Client: The target is high mobility group protein B2 from Folsomia candida: MGKNTDPDAPKRPLSAFFLFSGEMRPKIRKENPGLSLGEMGKELGKRWASIDAASKKKYEKTAAAAKLEYQEKMAKYKGTKSSPAKGRRKIE

The starting nanobody, numbered sequentially along its chain, is: EVQLVESGGGLVQAGGSLRLSCVASGITIDNYGLAWYRQPPGNERDWVATIVGSSTLYADSVKGRFTVSRDNAKNTLYLQMNSLEPEDTATYYCWDYYNEIWGQGTLVTVSS

Backbone model:
């Protein structure tokens, strides 16, 4: 099954957990060389569940800002694709 | 096909500056999640910075010295590195969060 590959469509925003995972994965790998993908996923989940509130807020704030930008761009994208007749004026 | 190609690495004196580029093809980087990582000699890759939309995140070790940005017209991600230290010596990689791919890397060597 292929993914939708419209390069003009806005990409879904990265979650707070996914941003956290990008920072933490190299640290976990250094501490535990040879973890499987499944074991890495479990360890990331554990650390996320025990993360302090201040650190969690950093990722949540970034993810929330990205989500707002996505929503704005998606609304504009859908507007240009869904209403070709809307309010358009001919210039002759 | 998605490709990321890093460039701009080289030898630089401590205290100097260098700008890295990551040219993307097969994706449009506007509103994209991209990151810079680095791999010091003999070590694992470390996270350096992430850009998603207009938001940025930086590792504590590079805050105030490194800036990530992008030029949508050139489909290019940049890493401006100032006040370089020998500890910044590494191969720098661009990372695509969505397709989970790396570039080939560009080597930065900072001499004292």
């Amino acid at each position: 099954m292929g993914k939708n590959t419209d390069p003009d469509a806005p990409k879904r925003p990265l979650s707070a957990f996914f941003l956290f995972s990008g920072e933490m994965r190299p640290k976990i790998r250094k501490e535990n060389p040879g973890l499987s993908l499944g074991e890495m996923g479990k360890e990331l989940g554990k650390r996320w569940a025990s993360i302090d509130a201040a650190s969690k807020k950093k990722y949540e704030k970034t993810a929330a800002a990205a989500k707002l930008e996505y929503q704005e761009k998606m609304a504009k994208y859908k507007g240009t694709k869904s209403s070709p007749a809307k309010g358009r004026r001919k210039i002759e | 096909e998605v490709q990321l190609v890093e460039s701009g690495g080289g030898l630089v004196q401590a205290g100097g500056s260098l700008r890295l580029s990551c040219v993307a093809s097969g994706i449009t980087i506007d509103n994209y999640g991209l990151a810079w990582y680095r791999q010091p000699p003999g070590n694992e890759r470390d996270w350096v910075a992430t850009i998603v939309g207009s938001s940025t995140l930086y590792a504590d070790s590079v805050k105030g010295r490194f800036t990530v940005s992008r030029d949508n017209a050139k489909n290019t991600l940049y890493l401006q590195m100032n006040s370089l230290e020998p500890e910044d010596t590494a191969t720098y990689y661009c990372w695509d969060y969505y397709n989970e791919i790396w570039g080939q890397g560009t080597l930065v060597t900072v001499s004292s």

Consultant: All structures and binding effects discussed here are predicted, not measured.

Client: The first mutant is Gly53Leu/Ser55His, in the binder's CDR2. Gly53 only grazes target Glu69, and Ser55 rests against target Thr62. What happens?

Consultant: The pair is predicted to be beneficial and becomes the running best. Leu53 lies against target Glu69, Tyr70 and Lys73, while His55 hydrogen-bonds to Glu69 and the Ala65 backbone. Fuller coverage of this helix probably helps, though neither edit can be credited alone.

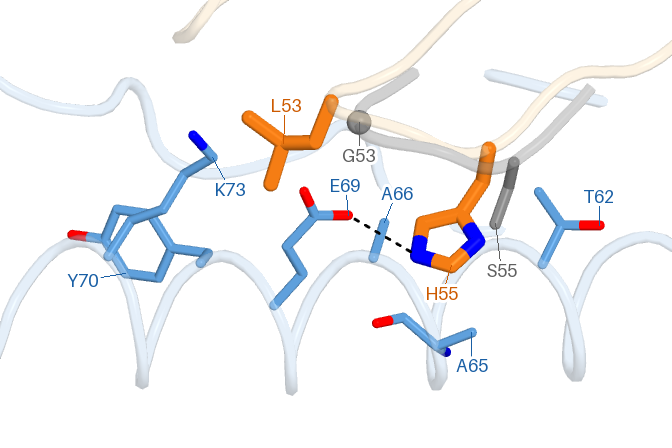
Gly53Leu/Ser55His near target Thr62, Ala65, Glu69, Tyr70 and Lys73, with old side chains gray, new ones orange and target residues blue. Dashes in these pictures mark polar contacts in a single prediction; some don't hold up in repeat predictions, and the text doesn't count them.

Client: What about Thr28Asn in CDR1? Thr28 hydrogen-bonds to target Asp8 and the Pro7 backbone.

Consultant: That is a predicted gain, and it is carried forward. Asn28 keeps only the bond to Asp8, so the contacts don't explain the improvement.

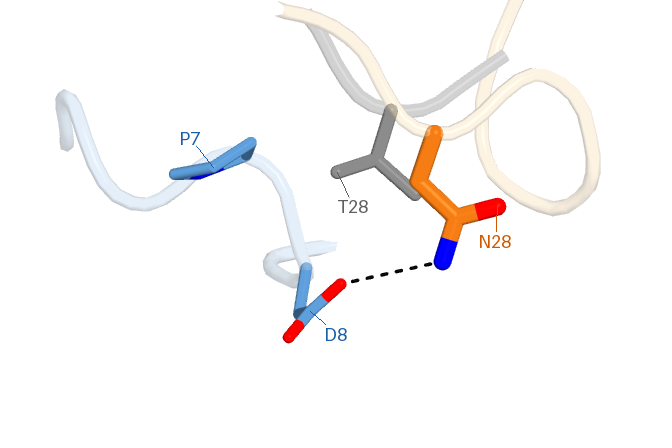
Thr28Asn beside target Pro7 and Asp8.

Client: Ser54 in CDR2 hydrogen-bonds to target Glu69 through both backbone and side chain. How does Ser54Pro fare?

Consultant: It is far less likely to bind, by the model. Pro54 touches target Ala65 instead, and binder Leu53 loses target Tyr70 and Lys73. Proline has neither an amide hydrogen nor a hydroxyl to offer Glu69, which probably unseats the loop.

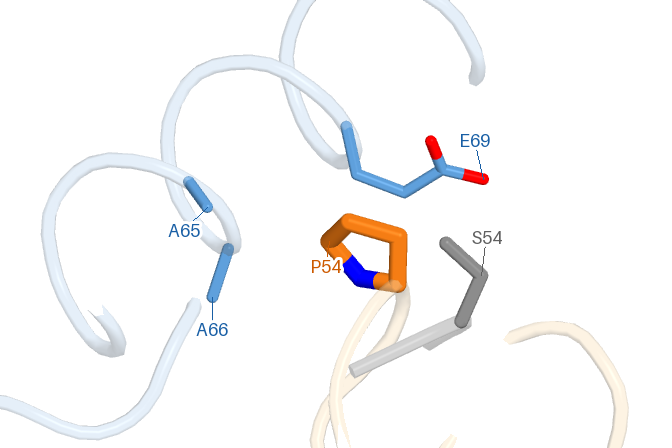
Ser54Pro with target Ala65, Ala66 and Glu69.

Client: And Tyr97Asn/Tyr98Gln in CDR3? Tyr97 contacts target Leu14 and Phe18. Tyr98 lies against target Lys11 and Leu14 and hydrogen-bonds to the Arg12 backbone.

Consultant: This mutant is predicted to be deleterious. Both new residues merely brush the target, and binder Asn31 loses its backbone bond to target Lys11. Smaller polar side chains likely cover the hydrophobic surface around Leu14 poorly.

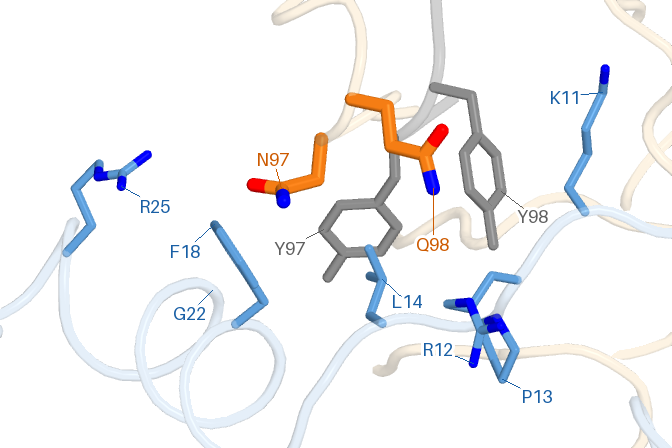
Tyr97Asn/Tyr98Gln near target Lys11, Arg12, Leu14 and Phe18.

Client: Asn28Thr/Tyr97Asp changes the residue bonded to target Asp8 and the ring against target Leu14 and Phe18. What follows?

Consultant: A large predicted loss, with no reliable placement of the binder. Thr28 undoes an earlier gain, and a charge beside hydrophobic residues may add a penalty, but their shares can't be separated.

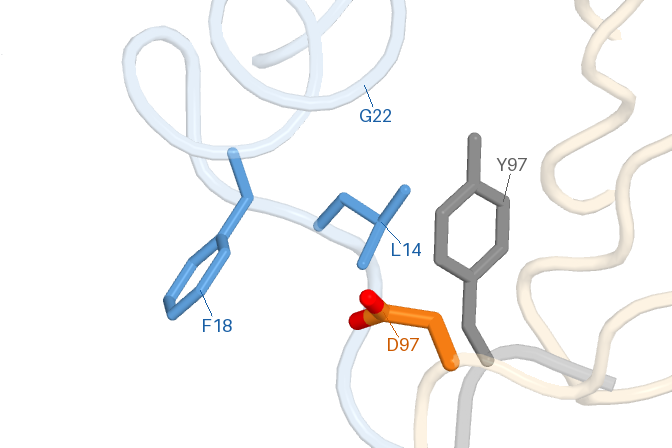
Tyr97Asp with target Leu14, Phe18 and Gly22.

Client: How about Ile27Leu/Asn28Ile? Ile27 just reaches target Pro7, and Asn28 has its hydrogen bond to target Asp8.

Consultant: The model makes this one less likely to bind. Leu27 has no lasting contact, and Ile28 touches Asp8 without bonding to it. Losing a polar partner for that carboxylate is a plausible cause.

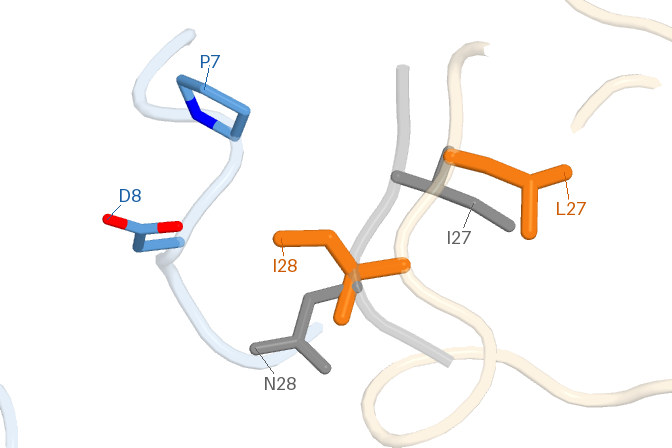
Ile27Leu/Asn28Ile beside target Pro7 and Asp8.

Client: Leu57 in CDR2 sits among target Leu19, Lys58, Tyr59 and Thr62. What does Leu57Ile do?

Consultant: It is predicted to be neutral, so the running best stands. Ile57 keeps only Lys58 and Tyr59, while binder Asp60 gains a salt bridge to target Lys58. These changes may roughly cancel.

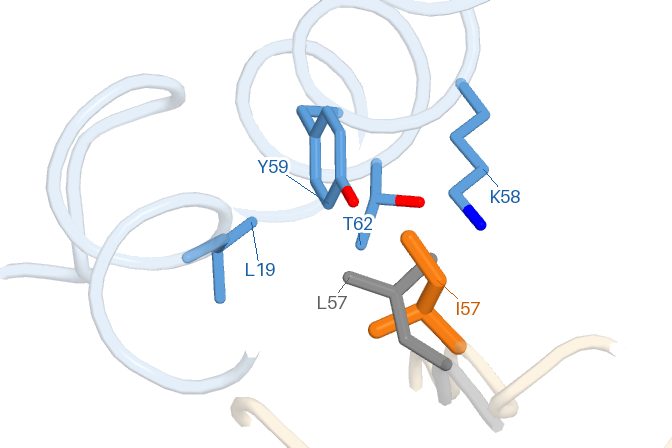
Leu57Ile among target Leu19, Lys58, Tyr59 and Thr62.

Client: And Asp30Ser/His55Val? Asp30 in CDR1 forms a salt bridge with target Lys73, and His55 bonds to target Ala65 and Glu69.

Consultant: Together they are predicted to be strongly deleterious. Ser30 hardly reaches Lys73, and Val55 rests on target Thr62, Ala65 and Ala66 without hydrogen bonds. Nonpolar contact apparently cannot replace those polar links.

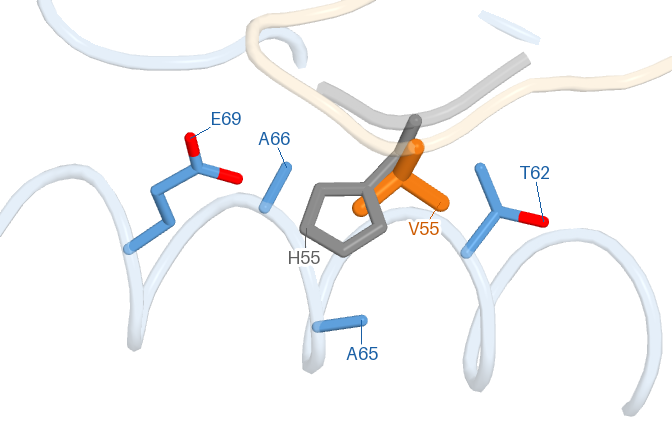
His55Val near target Thr62, Ala65, Ala66 and Glu69.

Client: What of Leu57Ile/Tyr97Val? Leu57 touches target Leu19, Lys58, Tyr59 and Thr62, and Tyr97 touches target Leu14 and Phe18.

Consultant: This is a predicted gain, and both edits join the running best. Ile57 gives up Leu19, Val97 keeps only Leu14, and binder Asp60 again pairs with target Lys58. Since Leu57Ile alone is neutral, Val97 seems to make the difference, alone or together with Ile57. A compact hydrophobic side chain may fit better beside Leu14.

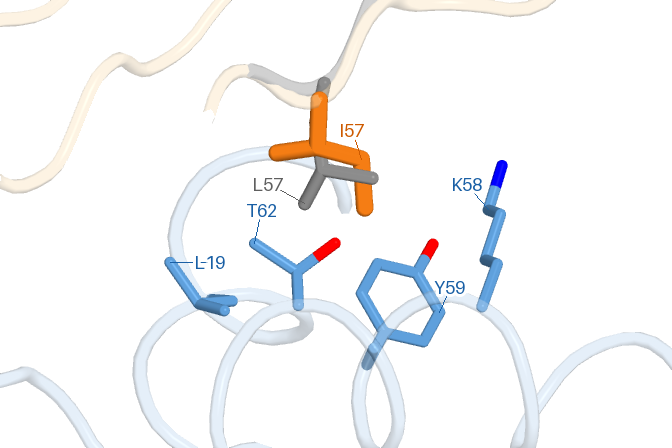
Leu57Ile with target Leu19, Lys58, Tyr59 and Thr62.

Client: Asp30Pro/Ser54Lys alters the salt-bridge partner of target Lys73 and a hydrogen-bond partner of target Glu69. How does it compare?

Consultant: It is less likely to bind, by the model. Pro30 scarcely meets Lys73, and Lys54 leans on Glu69 with only the backbone bond preserved. The missing side-chain interactions probably outweigh any attraction between lysine and glutamate.

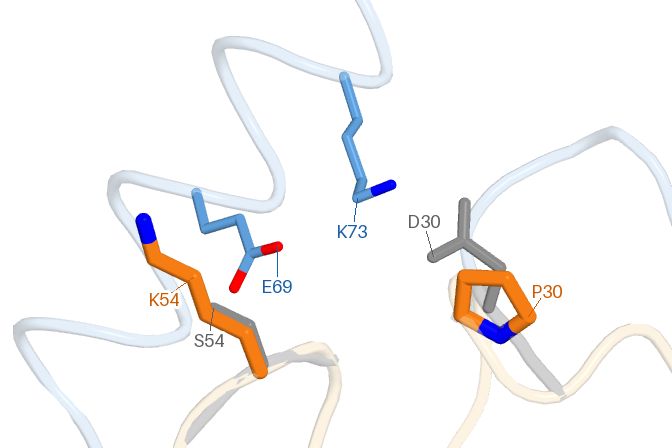
Asp30Pro/Ser54Lys beside target Glu69 and Lys73.

Client: What about Asn31Gly/Ile57Leu? Asn31 in CDR1 lies along target Ala9 and Pro10 and hydrogen-bonds to Lys73 and the backbones of Asp8 and Lys11. Ile57 meets target Lys58, Tyr59 and Thr62.

Consultant: The predicted loss is large. Gly31 holds no stable contact, and although Leu57 regains target Leu19, binder Asp60 loses its salt bridge. Leucine and isoleucine fare alike at 57 in the earlier single edit, so suspicion falls mainly on losing Asn31.

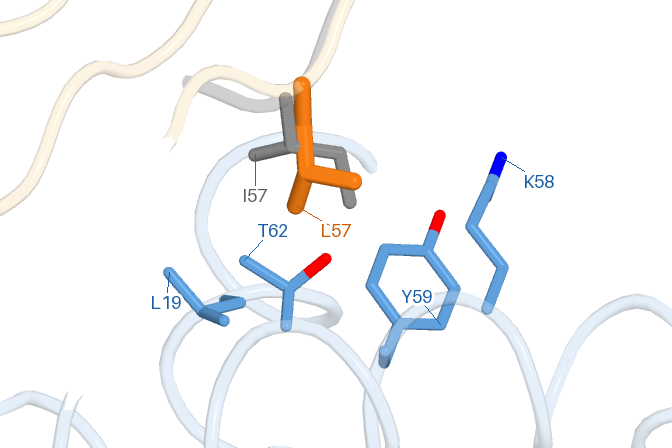
Ile57Leu among target Leu19, Lys58, Tyr59 and Thr62.

Client: His55 covers target Ala65, Ala66 and Glu69, bonding to Glu69 and the Ala65 backbone. What does His55Asp give?

Consultant: It is predicted to be strongly deleterious, and no trustworthy bound arrangement emerges. Aspartate would put a negative charge beside Glu69, likely turning a hydrogen bond into repulsion.

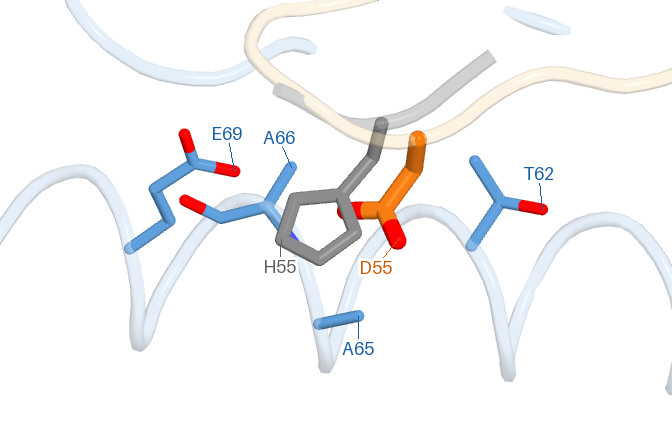
His55Asp near target Thr62, Ala65, Ala66 and Glu69.

Client: And Leu53Lys, where the leucine lies against target Glu69, Tyr70 and Lys73?

Consultant: Binding becomes far less likely, by the model, and the complex is too uncertain to read contacts from. Despite the nearby Glu69, this spot seems to prefer a hydrophobic group, and Lys73 may repel another lysine.

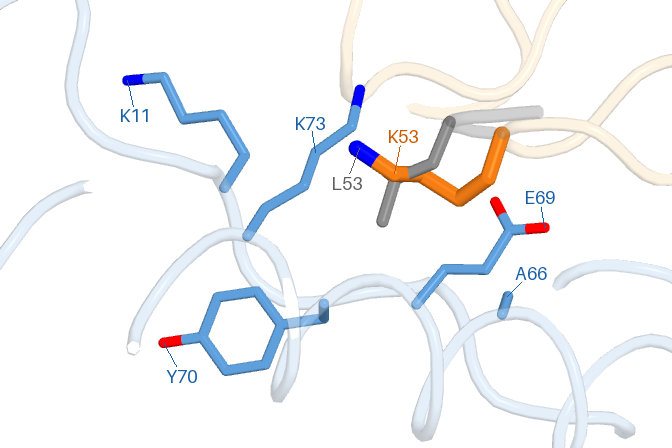
Leu53Lys with target Glu69, Tyr70 and Lys73.

Client: Ile27 has no persistent target contact in the running best. What does Ile27Leu do alone?

Consultant: The prediction is essentially unchanged, and Ile27 stays. Leu27 makes no lasting contact either, which suggests that Asn28Ile drives the loss when the two edits are paired.

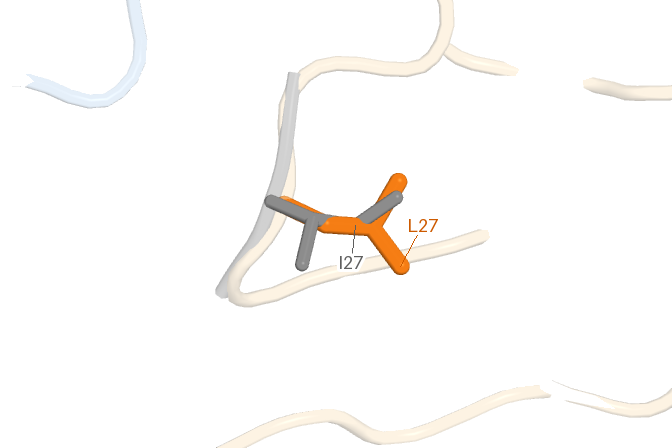
Ile27Leu, with no target residue close enough to be drawn.

Client: How about Tyr98Gln alone? Tyr98 rests on target Lys11 and Leu14 and bonds to the Arg12 backbone.

Consultant: That brings a large predicted loss, with no dependable binding position. Glutamine can form hydrogen bonds, but it probably cannot replace the ring's broad contact.

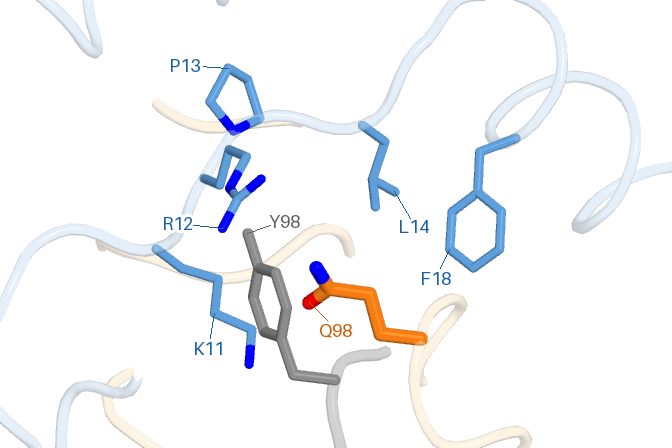
Tyr98Gln near target Lys11, Arg12, Pro13, Leu14 and Phe18.

Client: And Tyr98Asn, replacing the same ring at target Lys11, Arg12 and Leu14?

Consultant: It too is predicted to be strongly deleterious. Asn98 only skims Lys11 and Leu14, the Arg12 bond disappears, and some CDR1 and CDR2 contacts go as well. Asparagine appears too short to fill the site.

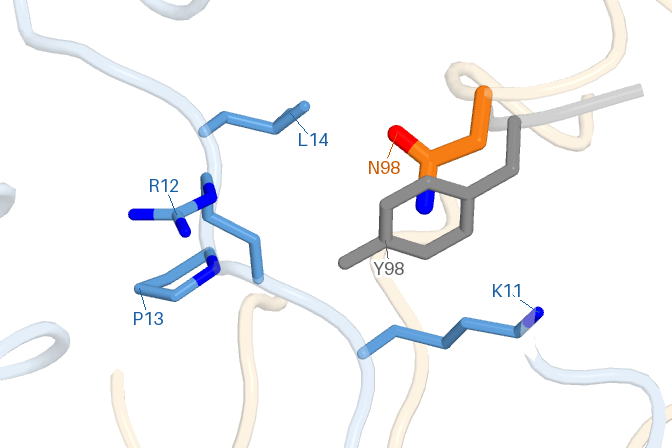
Tyr98Asn beside target Lys11, Arg12, Pro13 and Leu14.

Client: In Asn28Gly/Thr50Ala, the old Asn28 touches target Pro7 and bonds to Asp8, while Thr50 in CDR2 grazes target Leu19. What is the outcome?

Consultant: The mutant is much less likely to bind, by the model, and cannot be placed with confidence. Glycine may forfeit the Asp8 bond and loosen CDR1, but Thr50Ala could also contribute.

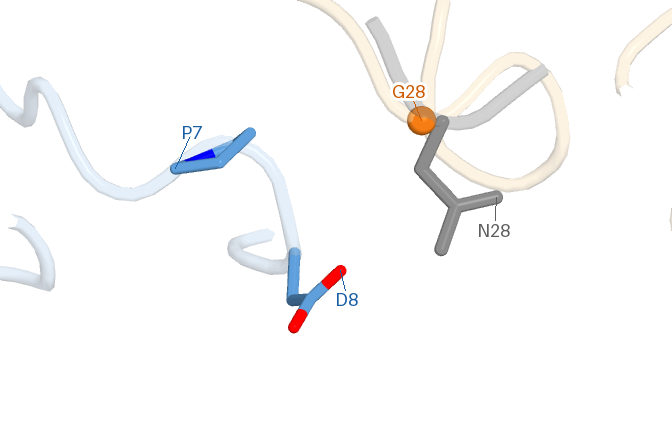
Asn28Gly with target Pro7 and Asp8.

Client: What about Tyr32Trp/Tyr98Trp? Tyr32 in CDR1 leans on target Lys11, and Tyr98 engages target Lys11, Leu14 and the Arg12 backbone.

Consultant: A large loss is predicted. Both tryptophans still touch Lys11, and Trp98 also meets Arg12 and Leu14, but the backbone hydrogen bond is gone. That missing bond or the extra bulk at either position could be responsible.

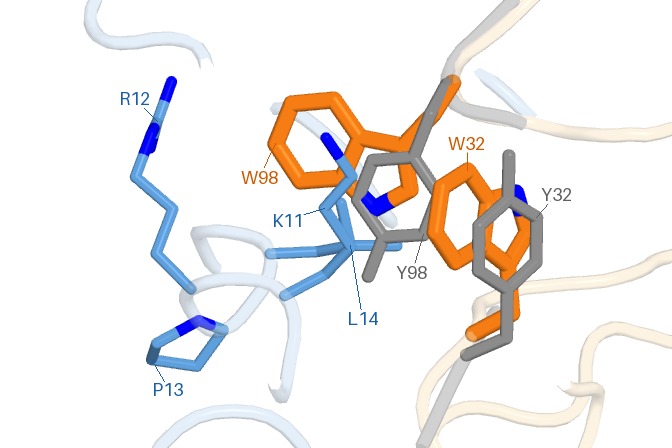
Tyr32Trp/Tyr98Trp near target Lys11, Arg12, Pro13 and Leu14.

Client: And Leu53Phe/Tyr98Pro? Leu53 contacts target Glu69, Tyr70 and Lys73, and Tyr98 contacts target Lys11, Arg12 and Leu14.

Consultant: The pair is predicted to be strongly deleterious. Phe53 keeps the leucine's partners and adds target Pro13 and Ala66, while Pro98 has no consistent contact. Given the other results at 98, losing the tyrosine is the likelier cause, and phenylalanine's own effect remains unknown.

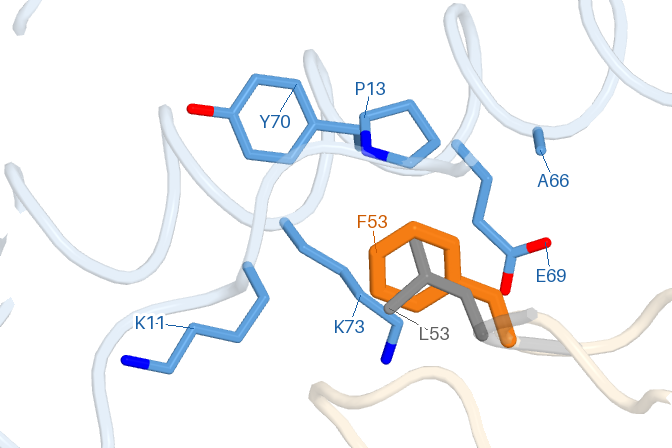
Leu53Phe among target Pro13, Ala66, Glu69, Tyr70 and Lys73.

Client: Which design is best overall?

Consultant: The one carrying Thr28Asn/Gly53Leu/Ser55His/Leu57Ile/Tyr97Val. By the model, it is far more likely to bind than the starting nanobody, with moderate confidence in its interface. Its sequence is: EVQLVESGGGLVQAGGSLRLSCVASGINIDNYGLAWYRQPPGNERDWVATIVLSHTIYADSVKGRFTVSRDNAKNTLYLQMNSLEPEDTATYYCWDVYNEIWGQGTLVTVSS

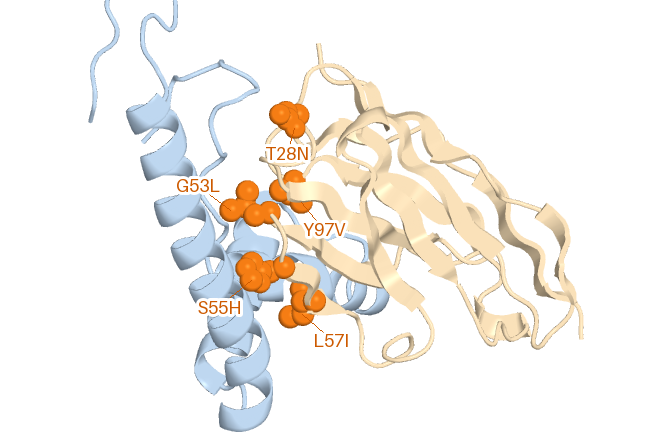
The whole final complex, with the target pale blue, the binder pale orange and side chains that differ from the start as orange spheres.

Client: So what does this target want from a binder?

Consultant: Along the target loop from Pro7 to Leu14, the predictions favor hydrogen-bonding asparagines at binder positions 28 and 31, a compact hydrophobic residue such as valine at 97, and tyrosine at 98, which combines ring contact with a bond to the target backbone.

Against the target helix from Lys58 to Lys73, they favor a hydrophobic leucine at binder position 53, serine at 54 and histidine at 55 to hydrogen-bond with target Glu69, and aspartate at 30 to pair with target Lys73, though position 30 is only ever changed alongside another. Binder positions 27 and 57 appear to accept either leucine or isoleucine.

The predictions argue against lysine at 53, proline at 54, a negative charge at 55 and replacing the binder's Tyr98. On the weaker evidence of paired edits, they also disfavor glycine at 28 or 31, isoleucine at 28, and small polar or acidic side chains at 97.